# Designing a minibinder against a MxaD family protein from Cellvibrionales bacterium

The binder covers a helical face near the end of the target chain, along with a neighboring loop and one strand residue. This surface is mixed: methionine, alanine and proline offer nonpolar patches, small serines and glycines lie between them, and several aspartates make the helical face acidic. A good partner therefore has to bring both greasy contact and well-placed positive charge. Every structure and outcome on this page is computed by a structure prediction model, and none has been tested in the laboratory.

Target sequence: MVELTVIRNISASIDTVWAVLDDYGNLSWIPGADNVEVIGEGVGMTRRLHMPGLDSPIDETLTAKDIAAKTFSYTIPKNAVIPFDDYNATVSVTGDGGSATVNWYCSFDQGDVPEADAKSMIEGSYTMMLDALADKLEA

Starting binder, a minibinder: VERFREALRRVRGYESAGAAYGELKEIFEEEIGSMSREEAKELFEEVSKLIEEANLPQFKILRRRLLRRIQ

Predicted structure:
């Protein structure tokens, strides 16, 4: 069992940051996530990522959302890119004045993958995506 | 600058694109403040080549930051 959190402060309002993250099926802000299929709507909806070089898409299913609290949770079934069981994540936005803080938590069963390697993989991915978000919104 | 360039040469040896981005960003942040415009231009070309040849679009973030350093 691995748990981790990546925290990123973004020089934009909470509402600006949340508006991007709230649009669950729109990953246009992430480099390389250009081919996303949206299945369903609301809690239970899936954003299906078609990645170059993969035989199967990656399904990310929204399991909870609280708009007032500006948080949502999602799951990803084990796959070739994320070879972990029970992957589940929660994204939250908080802040004050003209800045927002994104908290990206996850937990998963890393199986036979060394914990340090599994952490580096997910932390690096979260860091990349949050840097992309900041570049989009702080420009 | 040489640490960043060395890490770029090893990028295909990382366990994942996420792990590679994390290490390269860490080194980048340590070196960007002392990086000359000429060094940034050279690295911009090297990162651009990596993005195209290795299909690593996540590094477009670092490429954009190098561009800002050049300008």
């Amino acid at each position: 069992m691995v748990e981790l959190t990546v925290i990123r402060n973004i020089s934009a309002s909470i509402d600006t940051v949340w508006a991007v993250l709230d649009d669950y099926g729109n990953l246009s802000w992430i480099p390389g996530a250009d081919n996303v299929e949206v299945i369903g709507e609301g809690v239970g909806m899936t954003r299906r990522l078609h990645m170059p070089g993969l035989d199967s898409p990656i399904d990310e299913t929204l399991t909870a959302k609280d708009i007032a609290a500006k948080t949502f949770s999602y799951t990803i079934p084990k796959n070739a890119v994320i070879p972990f069981d029970d992957y589940n994540a929660t994204v939250s936005v908080t802040g004050d004045g003209g800045s927002a803080t994104v908290n990206w938590y996850c937990s998963f069963d890393q199986g036979d993958v060394p914990e340090a390697d599994a952490k580096s993989m997910i932390e690096g991915s979260y860091t990349m995506m949050l840097d992309a978000l900041a570049d989009k919104l702080e420009a | 600058v040489e640490r960043f360039r060395e890490a770029l040469r090893r990028v295909r040896g990382y366990e994942s694109a996420g792990a590679a981005y994390g290490e390269l960003k860490e080194i980048f942040e340590e070196e960007i403040g002392s990086m000359s415009r000429e060094e940034a231009k050279e690295l911009f070309e090297e990162v651009s080549k990596l993005i195209e040849e290795a299909n690593l679009p996540q590094f477009k973030i670092l490429r954009r930051r190098l561009l800002r350093r050049i300008q």

## Contacts of the starting design

Two binder helices do the work. On helix 2, the binder's Glu15 lies against the target's Asp117, Ser16 against Met121, and Ala19 against Ser120. Tyr21 packs on Thr127, Met128 and Asp131 and hydrogen-bonds to Asp131. Lys25 forms a salt bridge with Asp131, though it also sits near the target's Arg8, which has the same charge. On helix 4, Pro57 covers Pro31 and Gly32, Gln58 meets Met128, Ile61 packs among Pro31, Met128, Asp131 and Ala132, and Arg65 pairs with Asp135.

## Arg10Lys, Glu15Lys and Lys25Arg

Arg10, on helix 1, has no steady contact with the target. Glu15 sits beside Asp117, negative against negative, and Lys25 pairs with Asp131. With all three mutations, predicted binding is improved, and this mutant becomes the working design. Arg25 keeps the salt bridge to Asp131 and the contact with Thr127, while Lys10 and Lys15 hold nothing steadily. Relief of the repulsion at Asp117 may help, but the three effects can't be separated.

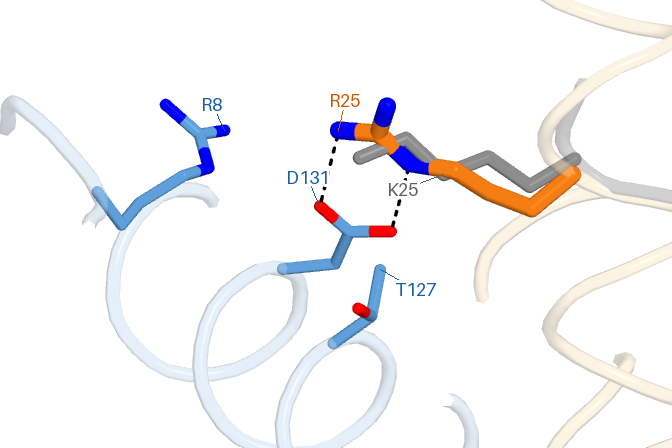
Close-up of Lys25Arg near the target's Arg8, Thr127 and Asp131, with the old side chain gray, the new one orange and the target blue. The close-ups each come from a single predicted structure, whose polar contacts are dashed; only those that persist from model to model count as bonds in the text.

## Tyr21Val and Ile61Asn

Tyr21 packs on Thr127, Met128 and Asp131 and hydrogen-bonds to Asp131. Ile61, on helix 4, fills the space among Pro31, Met128, Asp131 and Ala132. The double mutant is a far poorer predicted binder, and the working design stays as it was. The model no longer settles on a placement, so there are no new contacts to read. Both changes probably cost nonpolar contact, since valine is smaller than tyrosine and asparagine is polar.

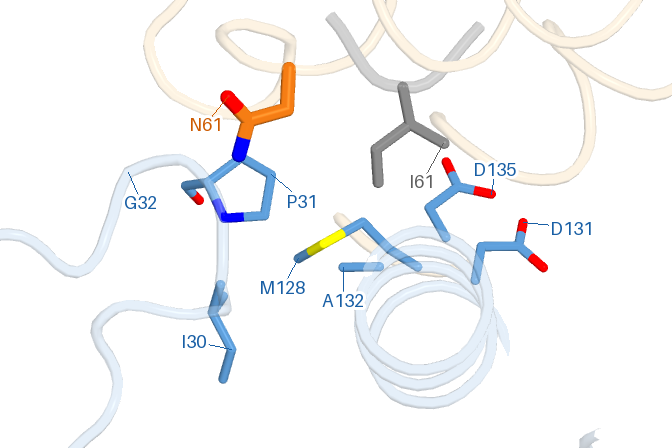
Ile61Asn laid onto the earlier design's pose, with Pro31, Met128, Asp131 and Ala132 among the target residues drawn.

## Ala19Gly, Arg25Lys and Arg65Lys

Ala19 rests on Ser120. Arg25 pairs with Asp131, and Arg65, on helix 4, pairs with both Asp131 and Asp135. Predicted binding is sharply reduced by this set, and the working design is kept. No reliable placement emerges. Lysine keeps the positive charge but has a smaller charged group than arginine, which may weaken the hold on the aspartates; the part played by Ala19Gly is unknown.

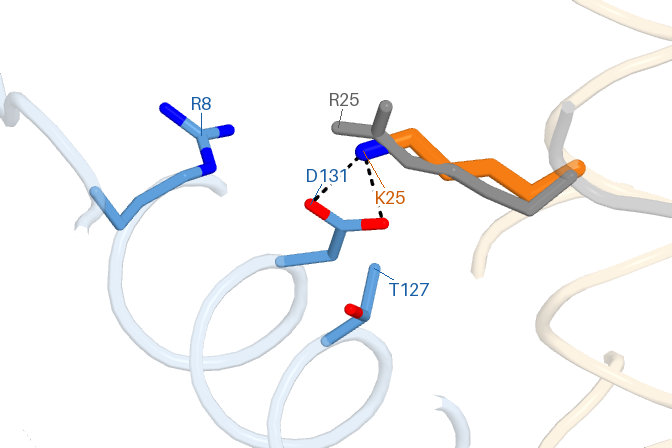
Close-up of Arg25Lys with the target's Arg8, Thr127 and Asp131.

## Ser16Lys, Ala19Ile and Arg25Tyr

Ser16 touches Met121, Ala19 touches Ser120, and Arg25 holds Asp131 while packing on Thr127. This mutant is a much poorer predicted binder than the working design, which carries on unchanged. The binder's position is left uncertain, so its contacts can't be compared. One likely factor is that tyrosine has no positive charge to pair with Asp131, although three mutations arrive together here.

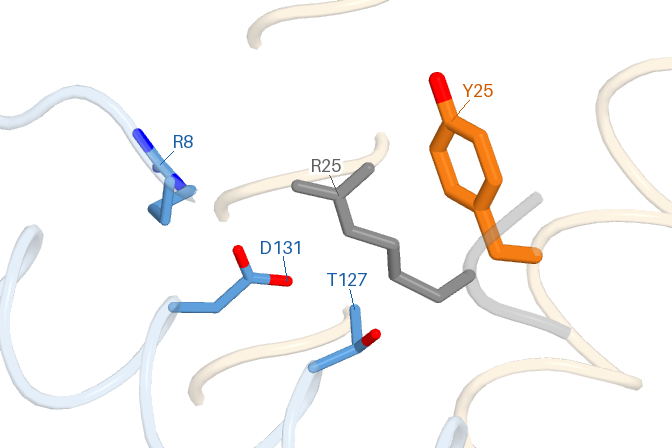
Close-up of Arg25Tyr beside the target's Arg8, Thr127 and Asp131.

## Ser16Gly, Gly18Pro and Ala19Asp

These neighbors share one stretch of helix 2. Ser16 packs on Met121, Gly18 has only loose contact with Ser120, Met121, Gly124 and Ser125, and Ala19 sits on Ser120. Together the mutations make predicted binding far worse, and none is carried forward. The model finds no dependable arrangement. Proline tends to disturb a helix when placed inside one, which could unsettle this whole stretch.

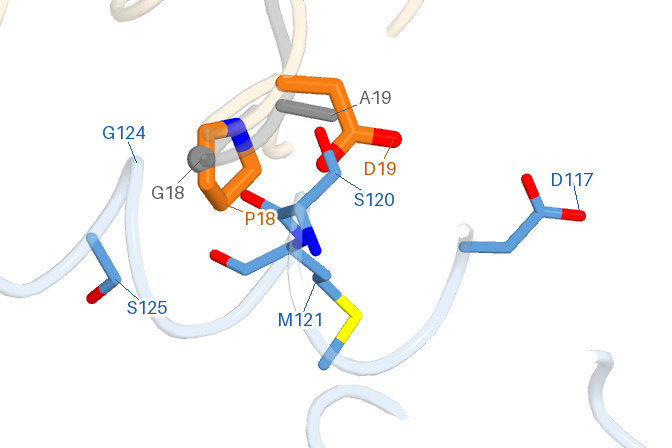
Close-up of Gly18Pro and Ala19Asp, facing the target's Asp117, Ser120, Met121, Gly124 and Ser125.

## Gly18Glu and Arg64Val

Gly18 lies loosely against Ser120, Met121, Gly124 and Ser125. Arg64, on helix 4, forms a salt bridge with Asp135. The mutant falls far behind the working design in predicted binding and is dropped. Its pose is too uncertain to give contacts. Glu18 adds negative charge opposite an already acidic helical face, a plausible source of repulsion, but the loss of Arg64's charge comes with it.

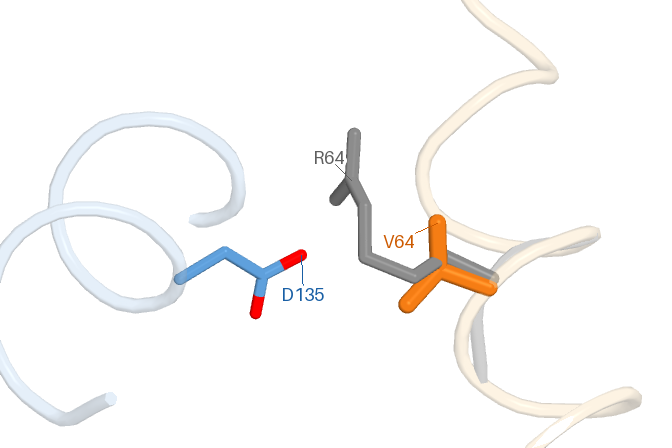
Arg64Val laid onto the earlier design's pose, with the target's Asp135.

## Gln58Trp

Gln58, near the start of helix 4, packs on Met128. This mutation is made alone, and predicted binding is reduced, so glutamine remains. Trp58 still packs on Met128, and Arg65 now packs on Asp131. However, Ala19 loses Ser120, Pro57 loses Gly32 and Ile61 loses Met128. The bulk of tryptophan may push neighboring side chains out of place.

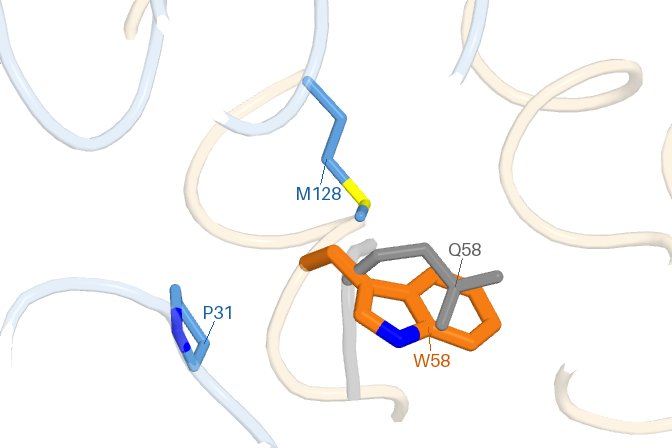
Close-up of Gln58Trp with the target's Pro31 and Met128.

## Tyr21Phe

Tyr21 packs on Thr127, Met128 and Asp131 and hydrogen-bonds to Asp131. The mutation removes only its hydroxyl group. Even so, this is a far poorer predicted binder, and the working design keeps tyrosine. The model can no longer place the binder with confidence. Because phenylalanine keeps the aromatic ring but can't make the side-chain hydrogen bond to Asp131, that polar contact appears to matter.

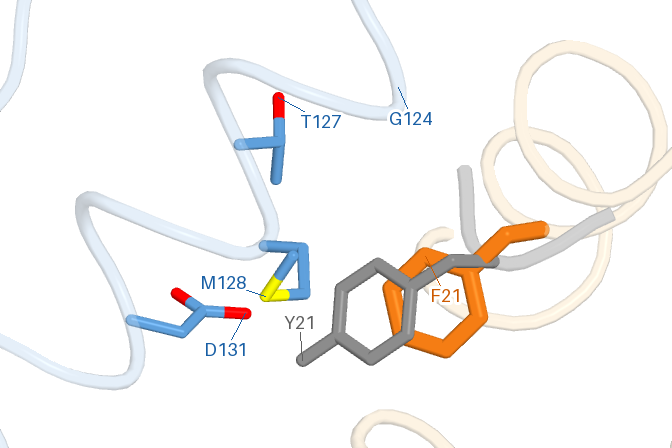
Tyr21Phe laid onto the earlier design's pose, near the target's Gly124, Thr127, Met128 and Asp131.

## Phe28Leu

Phe28 is on helix 2 but has no steady contact with the target. Predicted binding is improved by this single mutation, and Leu28 enters the working design. Leu28 doesn't touch the target either. The change seen at the interface is elsewhere: Lys15 now forms a salt bridge with Asp117. That pairing of opposite charges may contribute, but the contacts don't show how position 28 brings it about.

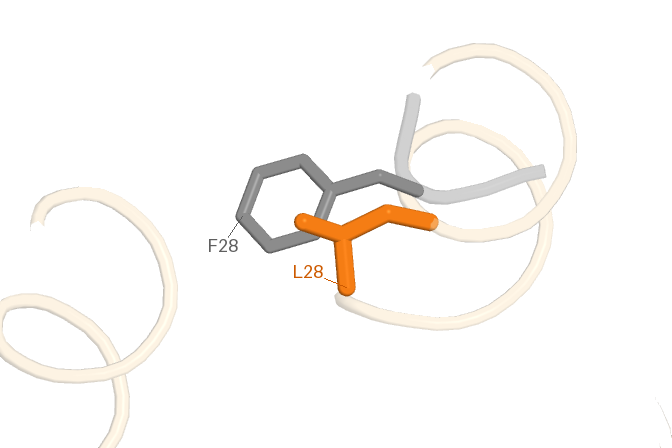
Close-up of Phe28Leu, where no target residue is close enough to be drawn.

## Gly18Phe, Lys41Arg and Arg64Lys

Gly18 makes loose contact with Ser120, Met121, Gly124 and Ser125. Lys41, on helix 3, touches nothing steadily, and Arg64 pairs with Asp135. The triple mutant is a much poorer predicted binder, so the working design is retained. Phe18 packs on Met51 and Met128, while Lys64 is only loosely near Asp135. Ala19 shifts from Ser120 to Met121, Tyr21 and Arg65 gain packing on Asp131, and Lys15 and Ser16 lose their contacts with Asp117 and Met121. This mixture of gains and losses doesn't explain so large a drop.

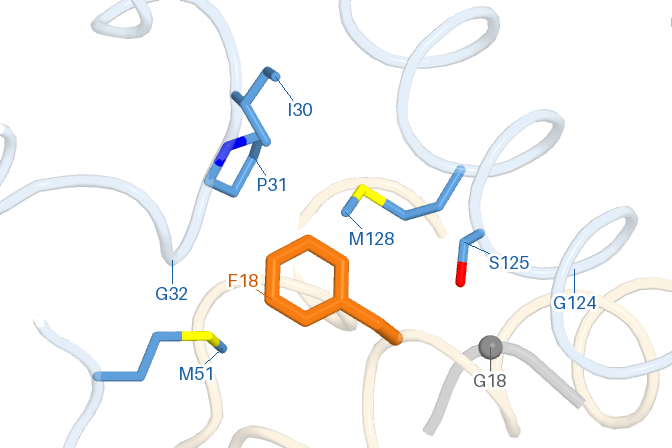
Close-up of Gly18Phe, with Met51, Gly124, Ser125 and Met128 among the target residues drawn.

## Lys15Leu, Gln58Asn and Arg65Lys

Lys15 pairs with Asp117, Gln58 packs on Met128, and Arg65 forms a salt bridge with Asp131. Predicted binding is greatly reduced, and all three original residues stay. Leu15 packs on Asp117 and Met121, and Asn58 reaches Pro31 and Met128. Lys65 has only slight contact with Asp131, Arg64 gains packing on Asp135, and Pro57 loses Pro31. The loss of two charge pairings is a reasonable explanation, though the set can't be divided.

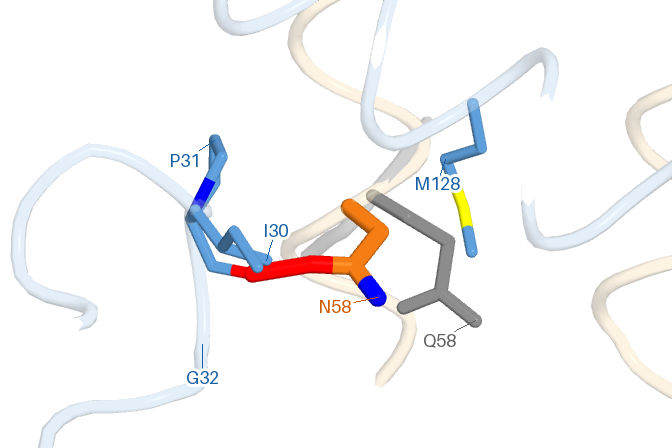
Close-up of Gln58Asn with Pro31, Gly32 and Met128 among the target residues drawn.

## Gly18Gln and Arg65Lys

Gly18 is loosely placed by Ser120, Met121, Gly124 and Ser125, and Arg65 pairs with Asp131. The double mutant is far poorer in predicted binding, leaving the working design as it was. No trustworthy placement is available for comparison. Glutamine's polar end may suit the area around Met121 badly, but the change at Arg65 could matter as much.

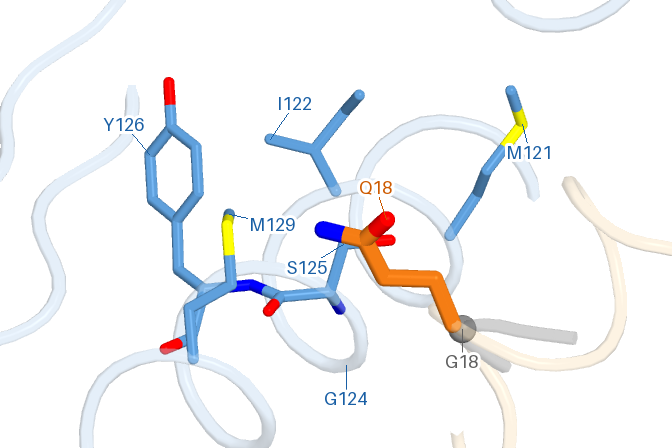
Gly18Gln laid onto the earlier design's pose, with Met121, Gly124 and Ser125 among the target residues drawn.

## Phe44Tyr and Gln58Met

Phe44, on helix 3, has no steady contact with the target. Gln58 packs on Met128. With both mutations the result is a better predicted binder, which becomes the working design. Tyr44 still touches nothing steadily, and Met58 keeps the contact with Met128. A nonpolar, flexible methionine probably suits Met128 better than polar glutamine does, but Phe44Tyr may share in the gain.

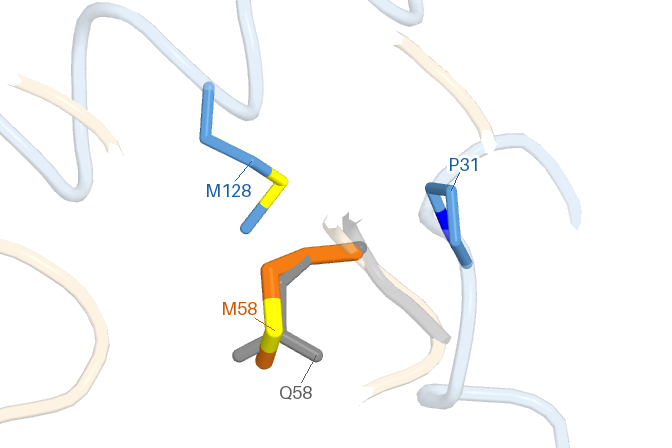
Close-up of Gln58Met with the target's Pro31 and Met128.

## Gly18Phe, Tyr21Trp and Arg64Lys

Gly18 lies loosely along Ser120, Met121, Gly124 and Ser125. Tyr21 packs on Thr127 and Met128 and hydrogen-bonds to Asp131, while Arg64 pairs with Asp135. Predicted binding is improved, and all three mutations join the working design. Phe18 packs on Val81, Met121, Ser125 and Met128. Trp21 adds Gly124 and keeps the hydrogen bond to Asp131. Tyr14 gains Met51 and Leu54, plus a side-chain hydrogen bond to the backbone of Pro52. Lys64 loses its contact, as do Ser16 with Met121 and Arg65 with Asp131. The larger aromatic surface probably outweighs these losses, although Gly18Phe and Arg64Lys fare badly in their earlier company.

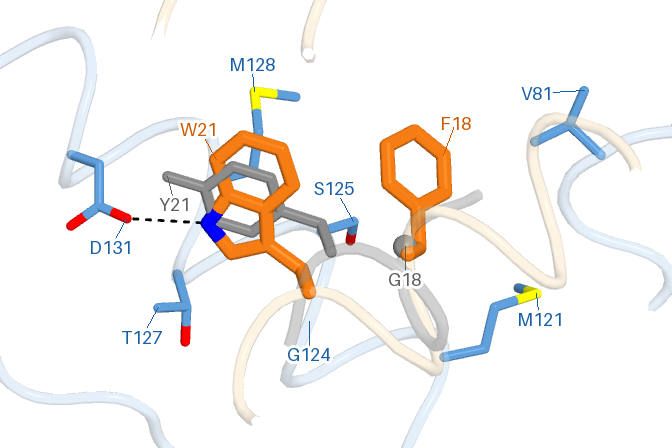
Close-up of Gly18Phe and Tyr21Trp, with Val81, Met121, Thr127, Met128 and Asp131 among the target residues drawn.

## Tyr14Arg, Lys15Thr and Asn55Gly

Tyr14 packs on Met51, Leu54 and Val81 and hydrogen-bonds to the backbone of Pro52. Lys15 packs on Val81 and Met121, and Asn55, in a binder loop, lies on Pro52 and Gly53. This mutant is a poorer predicted binder, and the working design doesn't change. None of the three new residues makes steady contact. Ser16 regains Met121, Trp21 gains Asp131 and Arg65 regains its salt bridge there, but Phe18 loses Val81 and Met121, and Trp21 loses Gly124. The lost nonpolar contact around Tyr14 is a likely cause.

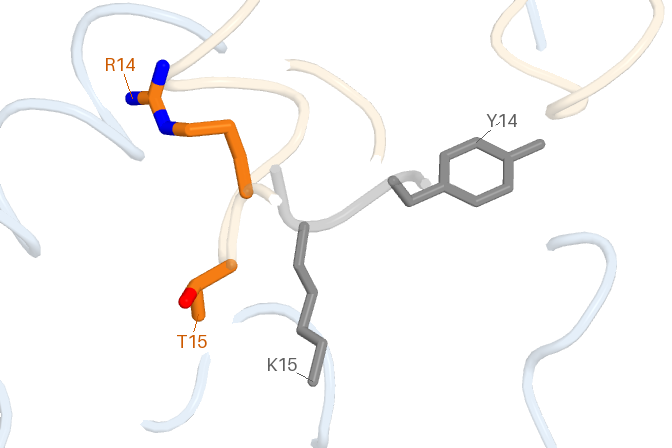
Close-up of Tyr14Arg and Lys15Thr, with the old binder laid onto the new pose and no target residue close enough to be drawn.

## Tyr14Gln, Arg25Tyr and Ile61Leu

Tyr14 holds the patch of Met51, Leu54 and Val81 and hydrogen-bonds to the Pro52 backbone. Arg25 pairs with Asp131, and Ile61 packs on Pro31, Met128 and Ala132. Predicted binding drops steeply, and the mutations are set aside. Gln14 has no steady contact, Tyr25 packs on Asp131 without a salt bridge, and Leu61 moves to Asp131, Ala132 and Asp135. Lys64 and Arg68 gain salt bridges with Asp135, while Lys15 and Phe18 lose Val81 and Trp21 loses Gly124. The new charge pairs seem not to make up for the lost nonpolar contact.

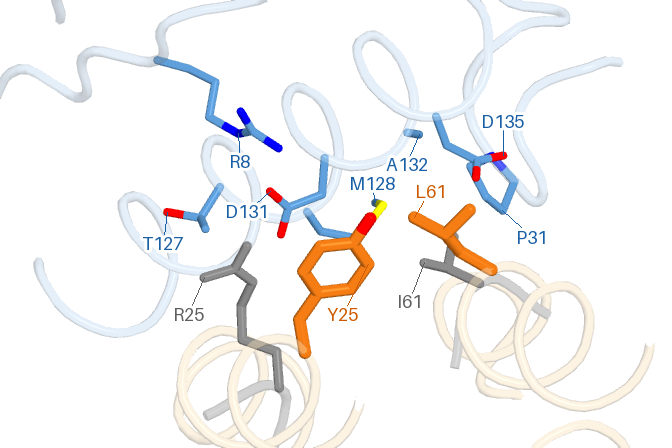
Close-up of Arg25Tyr and Ile61Leu, with Pro31, Thr127, Met128, Asp131 and Asp135 among the target residues drawn.

## Arg25Phe and Met58Leu

Arg25 forms a salt bridge with Asp131 and packs on Thr127, despite the nearby positive charge of Arg8. Met58 packs on Met128. The double mutant is a far poorer predicted binder, so the working design keeps both residues. The model gives no secure pose. Phenylalanine can't replace arginine's charge opposite Asp131, which may be the main loss, but Met58Leu isn't tested separately.

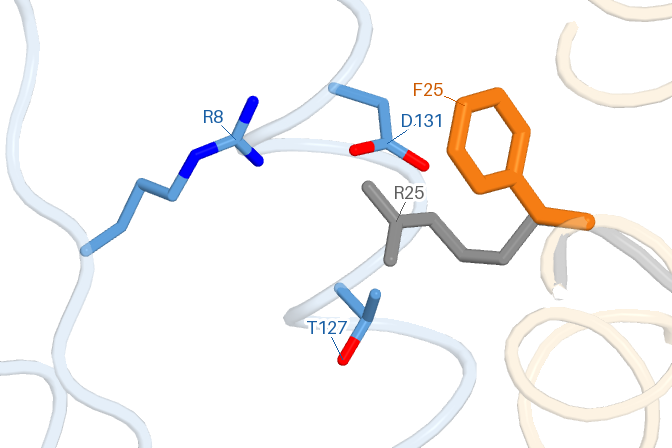
Arg25Phe laid onto the earlier design's pose, near the target's Arg8, Thr127 and Asp131.

## Ile61Thr

Ile61 packs on Pro31, Met128 and Ala132 from the middle of helix 4. Changed on its own, it leaves predicted binding far weaker, and isoleucine stays in the working design. The binder again has no well-defined placement. Threonine is smaller and more polar, so it probably fills this nonpolar spot poorly.

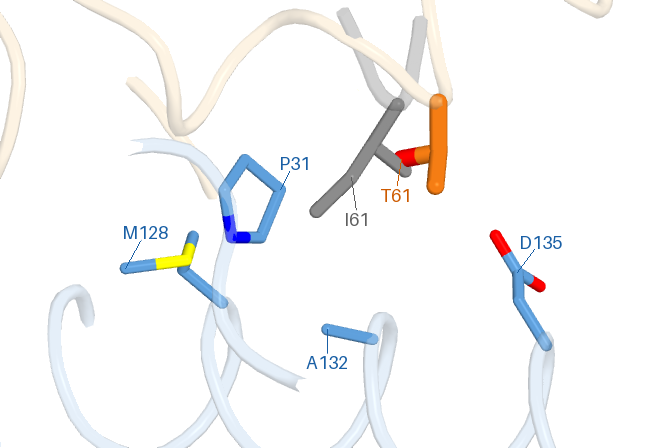
Ile61Thr laid onto the earlier design's pose, with the target's Pro31, Met128, Ala132 and Asp135.

## Met58Trp

Met58 packs on Met128 beside Pro57 and Ile61. This single mutation makes a much poorer predicted binder, and the working design keeps methionine. Trp58 touches both Pro31 and Met128, and Lys64 gains a salt bridge with Asp135. Meanwhile Tyr14 and Phe18 lose Val81, and Trp21 loses Gly124. Tryptophan's size may disturb the fit of the other aromatic residues.

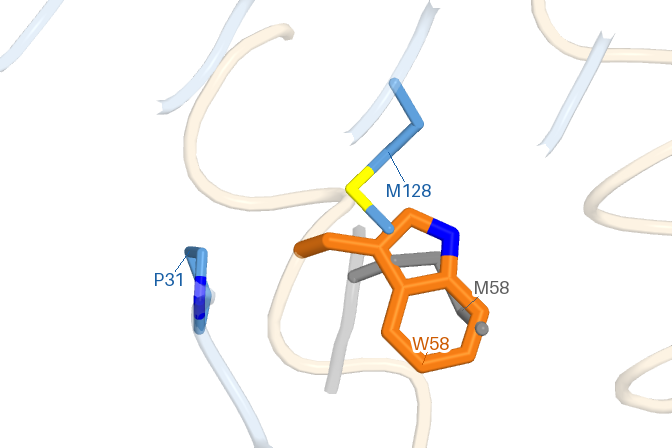
Close-up of Met58Trp with the target's Pro31 and Met128.

## The final design

The overall best is the mutant that brought in Gly18Phe, Tyr21Trp and Arg64Lys, built on the earlier gains. It is a far better predicted binder than the starting design, and the model places it with confidence. Whether it binds in reality is unknown.

Final binder: VERFREALRKVRGYKSAFAAWGELREILEEEIGSMSREEAKELYEEVSKLIEEANLPMFKILRKRLLRRIQ

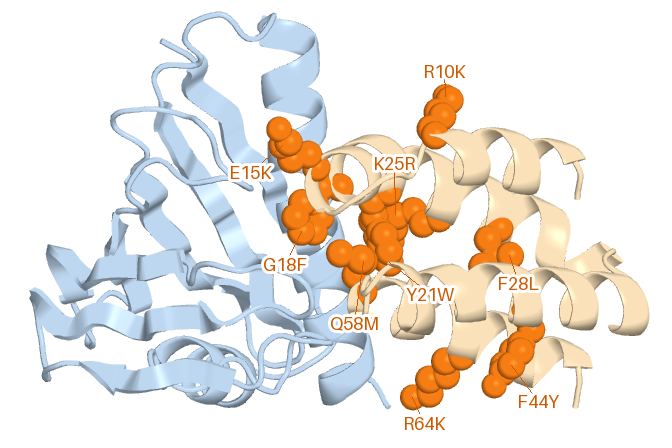
The whole final complex, with the target pale blue, the binder pale orange and the side chains that differ from the start shown as orange spheres.

## What this target wants from a binder

The predictions favor a helix 2 that combines aromatic surface with positive charge. Position 21 needs an aromatic side chain that can also hydrogen-bond to Asp131: tyrosine serves, tryptophan is present in the best design, and phenylalanine alone fails. Position 18 can hold phenylalanine against Val81, Met121 and Met128, but its success seems to depend on the surrounding residues. Proline, glutamate and glutamine there appear only in failed combinations. Tyr14 is worth keeping for the patch formed by Met51, Leu54 and Val81.

Position 25 favors a positive side chain facing Asp131, with arginine in the best design; tyrosine and phenylalanine do badly, always alongside other mutations. Arg65 is also best kept, since lysine there appears only in failed sets. Lysine at 15 avoids the negative charge that glutamate puts beside Asp117. Alanine suits position 19, where glycine, isoleucine and aspartate have no success, though never tested alone.

On helix 4, position 61 calls for isoleucine against Pro31, Met128 and Ala132. Threonine alone is enough to spoil the prediction, and leucine and asparagine fail in company. Position 58 favors methionine on Met128, while tryptophan is too much in both designs where it is tried alone. Above all, the predictions advise against trading nonpolar contact for polarity, removing positive charge near the aspartates, or adding bulk where neighbors already fit closely.